The target is a NUDIX hydrolase, or possibly one domain of it, from an unclassified Oscillospiraceae bacterium: MRLLFDMDKKDYDPDGTKFFRPSVRGIIVRGGKLALVHSLKYDYYKFPGGGIDDGETHTATLVREVREETGLNVLPESVREYGYVYRAQKGKTEDIFVQENFYYFCGVSDVRSGTSLDGYEAEEQFTLEFAASRYAAEVNRTHDHGEKDGNERFAVMNERDTRVLEMLADELGL

The starting design is a 77-residue minibinder: SMNEEITEKIKKRLYEILDDYRAKHGPNVVSAPLMLSMIDAAKSYGATKISSLKEDDSITFDFELNGERQTVILDLK

This is the structural model for those sequences.
């Protein structure tokens, strides 16, 4: 799988012990738009997806996380690699926090299921939206995100997904 | 049924909120504040476990009223 770009802060001892927390993200295209998660509370878009549970494949994670956040049912046989983003920085308690985000094109069935949002996802009112990739990137870069503006973790996540949205807009006309 | 009657009241109220917002901000604007306003209105009628879907030509809300799932679809035309 190709490297899309690198978000290595280089703020750690390179000889330190690494802690890995890989994640997968779904790129779902319908009618020239992307299926995205819109945080209504903080007015940003993200790709549906999340962390890989122990023993779980990337495809199984995609099926689970996309269903939980959007209700969309990923077709496992349709999953195709796009690329990954490397992130590394000094951890809170770990020497080095490493997170690779793997992005996959996914097809979905015509049938939508119910969502299963966790506490913060429900509080932010995560909403499935089919949006143009360029528009979603513009919202992420220019809109007020409330108290998330100035939060370092949000800034990293928001930059990551926004750059992928811009790549898709540029490369695929989305 | 009572849930069907409440659902129709919700739909009417959501269209009022939508129409008012679009009169002020333009016909092609569907924003996070608008979506939150509509969700809050549905809650005021007793809707719970609200999920939403925003598409080019429609907004869909799924929710519970008295333990039964209901669906409202707003046509954006």
């Amino acid at each position: 799988m190709r490297l899309l770009f690198d978000m290595d802060k280089k703020d750690y001892d390179p000889d330190g012990t690494k802690f890995f927390r890989p994640s997968v993200r779904g790129i779902i295209v319908r009618g020239g738009k992307l299926a995205l998660v819109h945080s209504l509370k903080y007015d940003y878009y993200k790709f549906p997806g999340g962390g890989i549970d122990d023993g779980e494949t990337h495809t199984a994670t995609l099926v689970r996380e996309v269903r939980e956040e959007t209700g969309l049912n990923v077709l496992p046989e349709s999953v195709r690699e796009y690329g990954y983003v490397y992130r590394a920085q000094k951890g809170k308690t770990e020497d080095i926090f490493v997170q690779e985000n793997f992005y996959y094109f996914c097809g979905v069935s015509d049938v939508r299921s119910g969502t299963s949002l966790d506490g913060y996802e429900a509080e932010e009112q995560f909403t499935l939206e089919f949006a143009a990739s360029r528009y979603a990137a513009e919202v992420n870069r220019t809109h007020d995100h409330g108290e998330k503006d100035g939060n370092e973790r949000f800034a990293v996540m928001n930059e990551r997904d926004t750059r992928v949205l811009e790549m898709l807009a540029d490369e695929l006309g989305l | 049924s009572m849930n069907e009657e409440i659902t129709e009241k919700i739909k009417k109220r959501l269209y009022e909120i939508l129409d008012d917002y679009r009169a002020k901000h333009g016909p092609n604007v569907v924003s996070a504040p608008l979506m939150l306003s509509m969700i809050d209105a549905a809650k005021s009628y007793g809707a719970t476990k609200i999920s939403s879907l925003k598409e080019d030509d429609s907004i869909t809300f799924d929710f519970e009223l008295n333990g039964e799932r209901q669906t409202v679809i707003l046509d954006l035309k």

The site on the target includes strand residues Lys33, His38, Asp43, Tyr45 and Thr127 through Ala131, loop residues Leu40, Arg112 through Thr115 and Gln125, and helical Tyr135. The binder meets it mainly with its second helix, its first strand and the loop between them. All structures and outcomes here are model predictions, untested by experiment. Every swap is in the binder, and each mutant is compared with the template, the best design so far.

What does Met35Arg + Ile50Asn + Lys54Arg do to the starting design? Helix residue Met35 rests on target Leu40, and loop residue Ile50 hydrogen-bonds through its backbone to target Gln125. Strand residue Lys54 forms a salt bridge with target Glu129 and backbone hydrogen bonds with target Leu128 and Phe130.

The mutant is predicted to bind more weakly and is dropped. The model cannot place it with confidence. Putting a charge against the target's leucine may be costly, but no swap can be singled out.

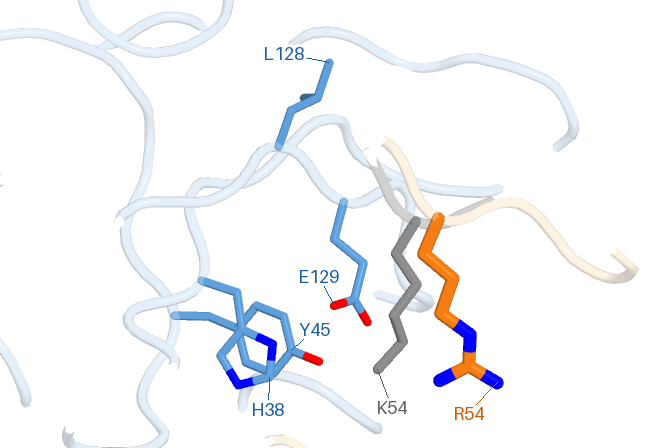
Lys54Arg with target His38, Tyr45, Leu128 and Glu129; close-ups show the old side chain gray, the new one orange and target residues blue. Throughout, dashed lines are the polar contacts of just the one model drawn; a bond that most other predictions lack is treated as absent in the text.

How does Leu36Phe + Asp40His fare? Both lie in the second helix, where Leu36 leans on target Leu40 and Asp40 has no lasting contact.

The modelled interaction gets stronger, and this mutant becomes the template. Phe36 reaches both Leu40 and Gln125 of the target, while His40 only grazes Gln125. The binder shifts: its Ile39 moves from target Gln125 to Thr127, its Lys49 meets target Ser113, and its Ser51 hydrogen-bonds to target Arg112. Binder Met35 loses its packing on target Leu40, and binder Ser52 its bond to target Thr127. The broader ring may fill the space better, though the histidine or the shift could matter too.

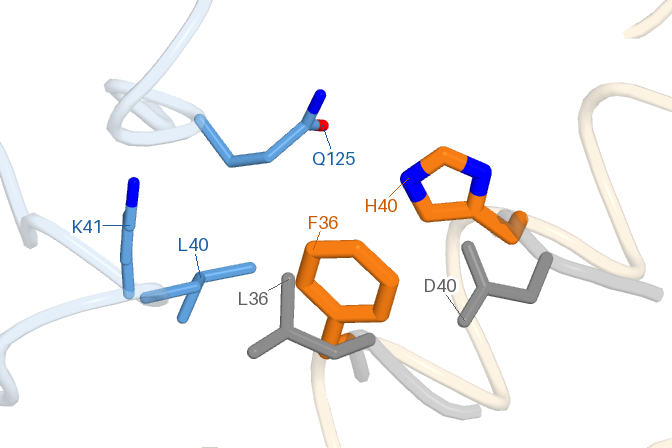
Leu36Phe + Asp40His with target Leu40, Lys41 and Gln125.

What about Ala32Pro + Lys54Val + Glu55Asp? Helix residue Ala32 sits against target Leu40 and Asp43, Lys54 pairs with target Glu129, and Glu55 brushes target Lys33.

Computed binding goes down sharply, with no reliable placement, and the template stays. Valine cannot form the salt bridge, and proline may disturb the helix, so either could contribute.

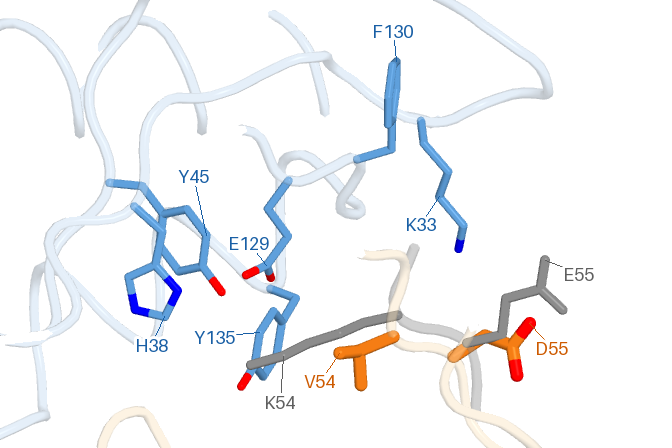
Lys54Val + Glu55Asp laid onto the template's pose, with target Lys33, His38, Tyr45, Glu129, Phe130 and Tyr135.

What follows from Ala32Ser + Lys49Glu + Lys54Arg? Ala32 and Lys54 have the contacts just described, and loop residue Lys49 lies against target Ser113 and Gly114.

This mutant is predicted to bind far more tightly and takes over as the template. Ser32 stays against target Asp43 and hydrogen-bonds to the backbone of target Leu40. Glu49 keeps the contact with target Gly114, while binder Ile39 leaves target Thr127. Arg54 retains the Glu129 salt bridge and Phe130 backbone bond, and also packs and hydrogen-bonds with target Tyr135. Its broad guanidinium group plausibly serves two partners at once. The credit is shared, however, and the same arginine appeared in the unsuccessful first mutant.

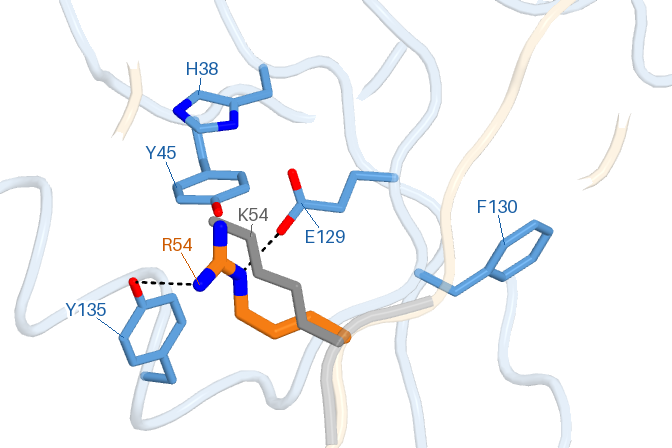
Lys54Arg with target His38, Tyr45, Glu129, Phe130 and Tyr135.

What happens when Ser32Ala + Phe36Leu + Glu49Lys restores three starting residues? Ser32 bonds to the backbone of target Leu40, Phe36 touches target Leu40 and Gln125, and Glu49 touches target Gly114.

The mutant underperforms badly in silico and is set aside, its position on the target uncertain. Since Arg54 is still present, the arginine appears to need support from at least one of these three positions.

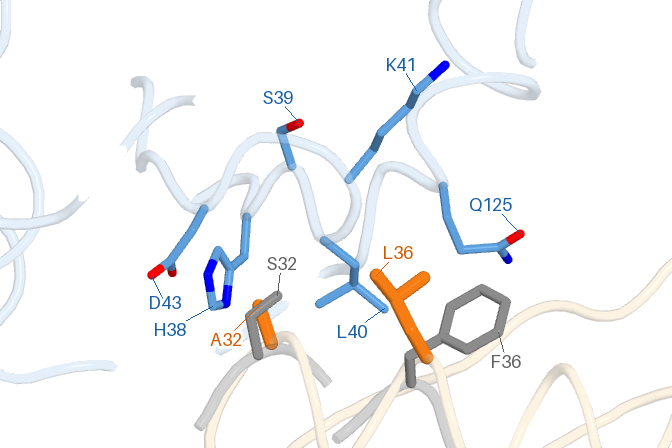
Ser32Ala + Phe36Leu with target His38, Ser39, Leu40, Lys41, Asp43 and Gln125.

How does Arg22Glu + Arg54Ile compare? Arg22, in the first helix, has no regular partner, whereas Arg54 engages target Glu129, Phe130 and Tyr135.

The modelled interaction gets much weaker, with no dependable pose, so the template is kept. Position 54 is the likelier cause, since isoleucine offers neither a charge nor a side-chain hydrogen bond.

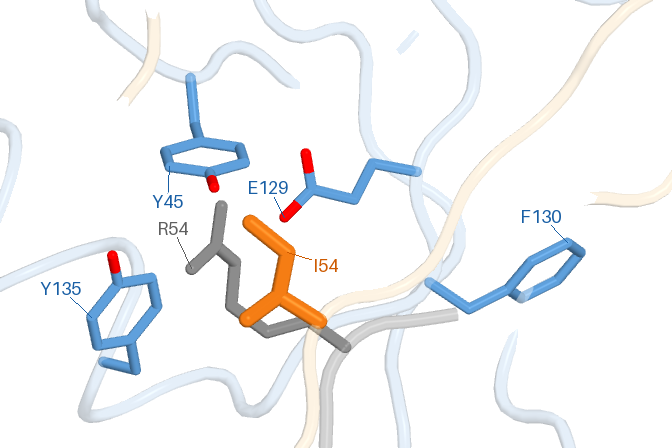
Arg54Ile laid onto the template's pose, with target Tyr45, Glu129, Phe130 and Tyr135.

What is the effect of Glu49Gln + Arg54Phe? Glu49 rests on target Gly114, and Arg54 links target Glu129 and Tyr135.

Computed binding falls steeply, and neither swap is kept. The binder adopts a different pose, in which Gln49 has no stable contact and Phe54 lies against target Thr17, Phe19 and Glu94, its backbone bonded to target Thr93. Losing the salt bridge may release the strand from its former place.

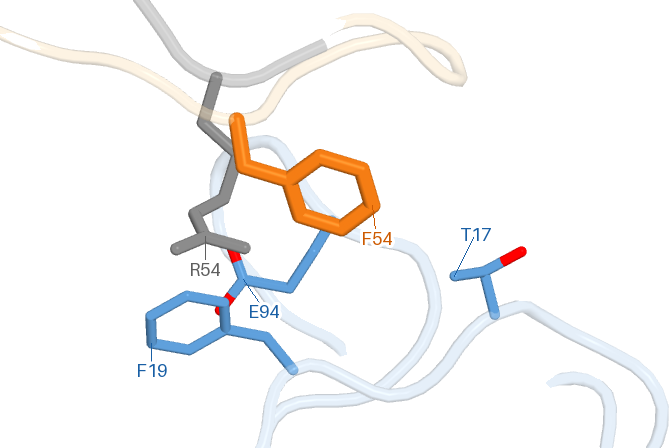
Arg54Phe with target Thr17, Phe19 and Glu94, the template laid onto the mutant's pose.

Where does Leu53Glu + Arg54Lys lead? Strand residue Leu53 nestles against target Lys33 and Phe130, next to Arg54 with its Glu129 and Tyr135 contacts.

Binding is predicted to be much weaker, no clear arrangement emerges, and the template stands. Lysine served at 54 in earlier templates, which casts suspicion on the glutamate beside the target's aromatic ring. Losing the arginine's tyrosine contact may add to the cost.

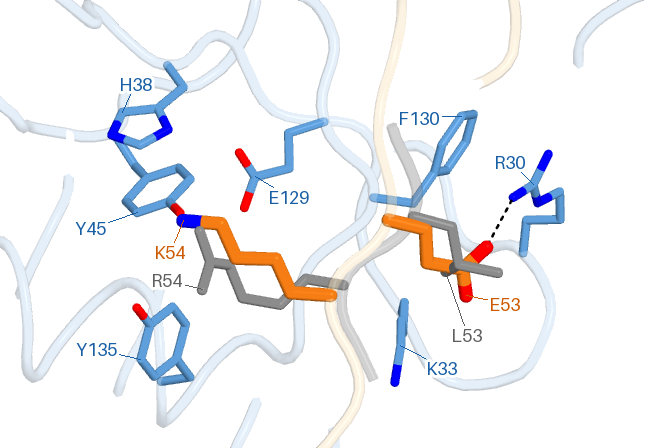
Leu53Glu + Arg54Lys with target Arg30, Lys33, His38, Tyr45, Glu129, Phe130 and Tyr135.

And Leu53Lys + Glu55His? Leu53 covers target Lys33 and Phe130, and Glu55 makes only glancing contact with that lysine.

The mutant falls far short of the template in silico, lacks a convincing pose and is discarded. The swaps put a positive charge near target Lys33 and remove a negative one. With both charges unsuccessful at 53, a hydrophobic side chain seems preferred there.

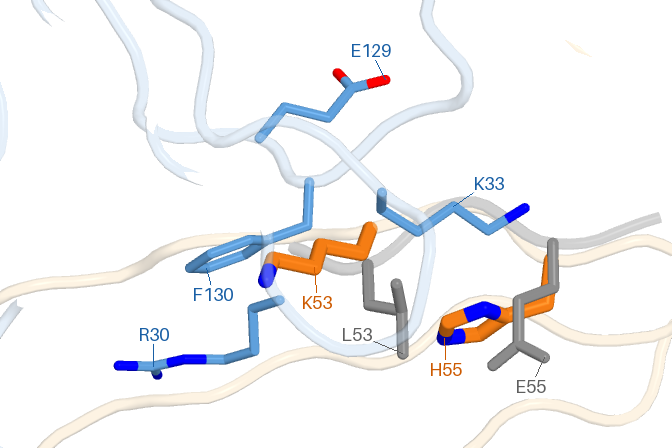
Leu53Lys + Glu55His laid onto the template's pose, with target Arg30, Lys33, Glu129 and Phe130.

What comes of Ser32Thr + Leu53Gly + Asp62Glu? Ser32 bonds to target Leu40, Leu53 lies on target Lys33 and Phe130, and Asp62, in the second strand, just reaches target Arg112.

Computed binding drops a long way, the docking is uncertain, and the template remains. Glycine removes the leucine's packing and tends to loosen strands, which probably matters more than the two conservative swaps.

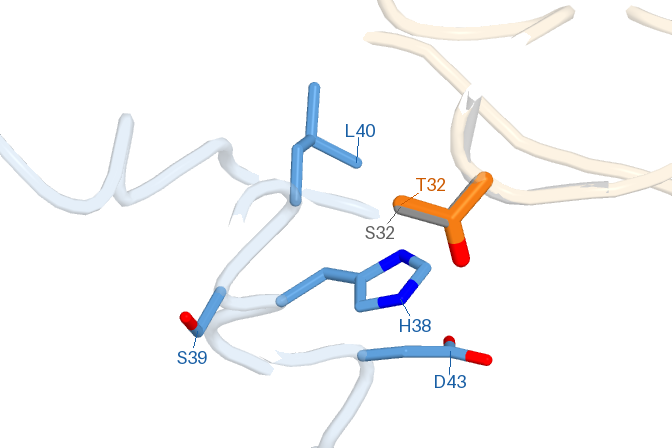
Ser32Thr laid onto the template's pose, with target His38, Ser39, Leu40 and Asp43.

What does Arg13Glu + Lys43Arg bring? Arg13, in the first helix, has no persistent target contact, and Lys43, in the second, skims target Gln125.

This mutant outperforms the template in silico and replaces it. Neither new residue holds a contact with the target, although binder Arg54 now also packs against target Glu129. The contacts do not really explain the gain.

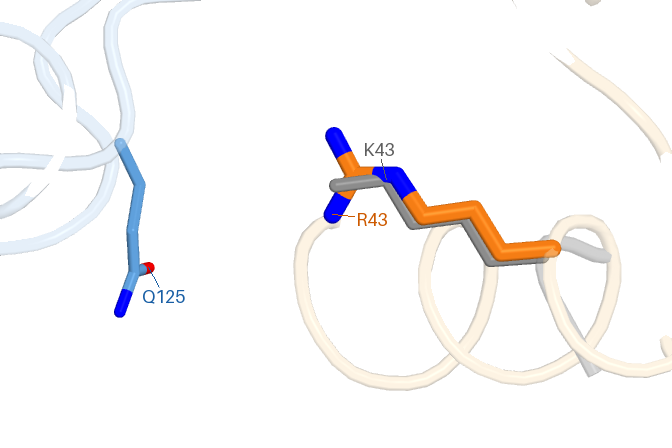
Lys43Arg with target Gln125.

How does this template respond to Phe36Tyr + Ser51Gln + Arg54Lys? Here Phe36 rests on target Gln125, strand residue Ser51 hydrogen-bonds to target Arg112 and touches target Leu128, and Arg54 holds target Glu129 and Tyr135.

The modelled interaction weakens greatly, with no trustworthy pose, and the swaps are dropped. Larger residues at 36 and 51 may crowd the interface, and lysine may miss the tyrosine, as it did in earlier templates.

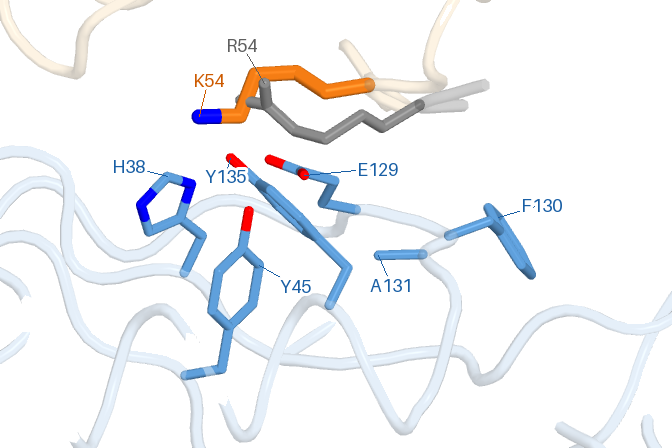
Arg54Lys laid onto the template's pose, with target His38, Tyr45, Glu129, Phe130, Ala131 and Tyr135.

What changes with Ser32Pro + Glu49Lys + Arg69Lys? Ser32 and Glu49 hydrogen-bond to the target backbone at Leu40 and Thr115, respectively. Arg69, in the third strand, sits near the like charge of target Arg112.

The mutant is predicted to bind far more weakly, cannot be placed reliably and is not kept. Proline lacks the serine's hydroxyl and lysine cannot accept a hydrogen bond as glutamate does, so both backbone links are probably lost. The positive charge at 69 remains.

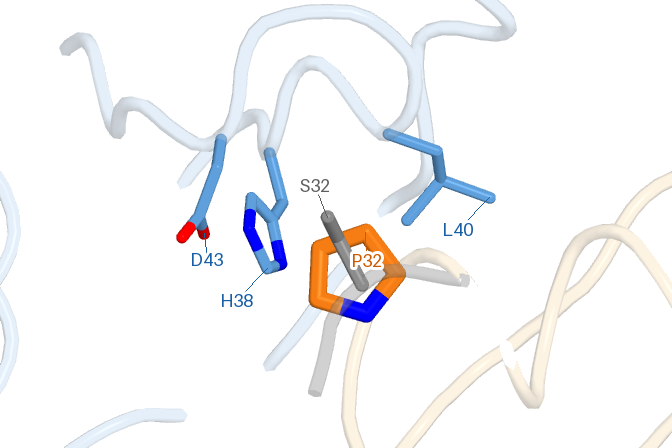
Ser32Pro with target His38, Leu40 and Asp43.

What results from Arg54Tyr + Asp62Tyr? In this template each old residue forms a salt bridge, Arg54 with target Glu129 and Asp62 with target Arg112.

Computed binding goes down heavily and no pose is well supported, leaving the template in place. Two neutral rings presumably cannot make up for two lost charge pairs.

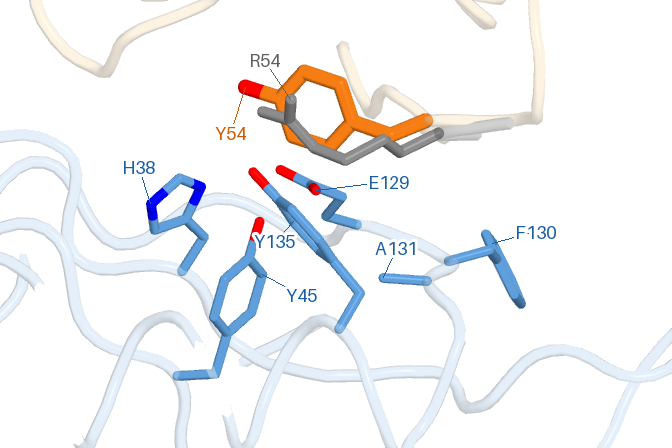
Arg54Tyr laid onto the template's pose, with target His38, Tyr45, Glu129, Phe130, Ala131 and Tyr135.

How does Met35Arg + Arg54Met turn out? Met35 lightly touches target Leu40 and Glu129, while Arg54 packs and bonds with target Glu129 and Tyr135.

The mutant greatly underperforms in silico, again without a settled position, and is dropped. Methionine is long and flexible but uncharged, and an arginine at 35 apparently does not stand in for the one at 54.

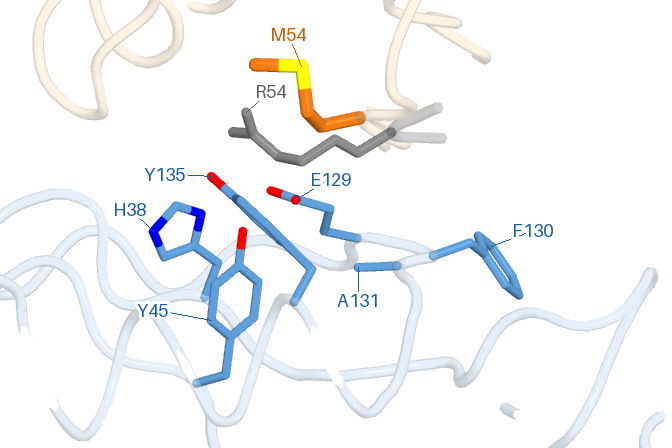
Arg54Met laid onto the template's pose, with target His38, Tyr45, Glu129, Phe130, Ala131 and Tyr135.

The best design overall carries Arg13Glu + Ala32Ser + Leu36Phe + Asp40His + Lys43Arg + Lys49Glu + Lys54Arg. It is predicted to bind far more tightly than the start, with a confidently modelled interface: SMNEEITEKIKKELYEILDDYRAKHGPNVVSSPLMFSMIHAARSYGATEISSLREDDSITFDFELNGERQTVILDLK

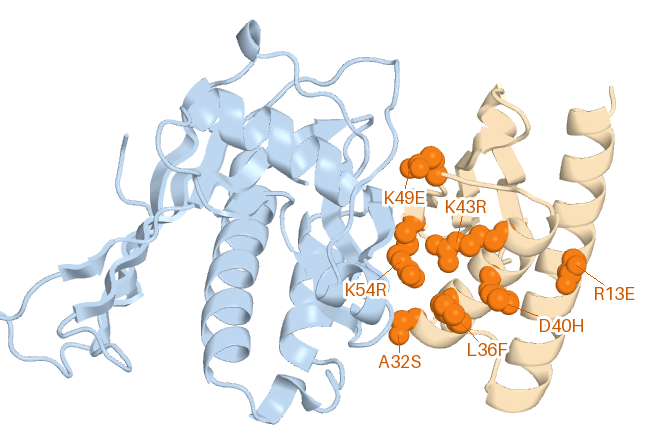
The final complex, with the target pale blue, the binder pale orange and side chains that differ from the start as orange spheres.

The predictions favor a binder strand that pairs with the target backbone at Leu128 and Phe130, through binder positions 52 and 54. They favor arginine at 54 for target Glu129 and Tyr135, hydrophobic leucine at 53 for target Lys33 and Phe130, and a small hydrogen-bonding serine at 51 for target Arg112, which also pairs with binder Asp62. Around the strand, they favor serine at 32 and glutamate at 49 to bond with the target backbone at Leu40 and Thr115, and phenylalanine at 36 against target Gln125.

They disfavor uncharged residues at 54, charges or glycine at 53, proline at 32 and arginine at 35. Because no swap was made alone, each preference is an inference, best supported at 53 and 54.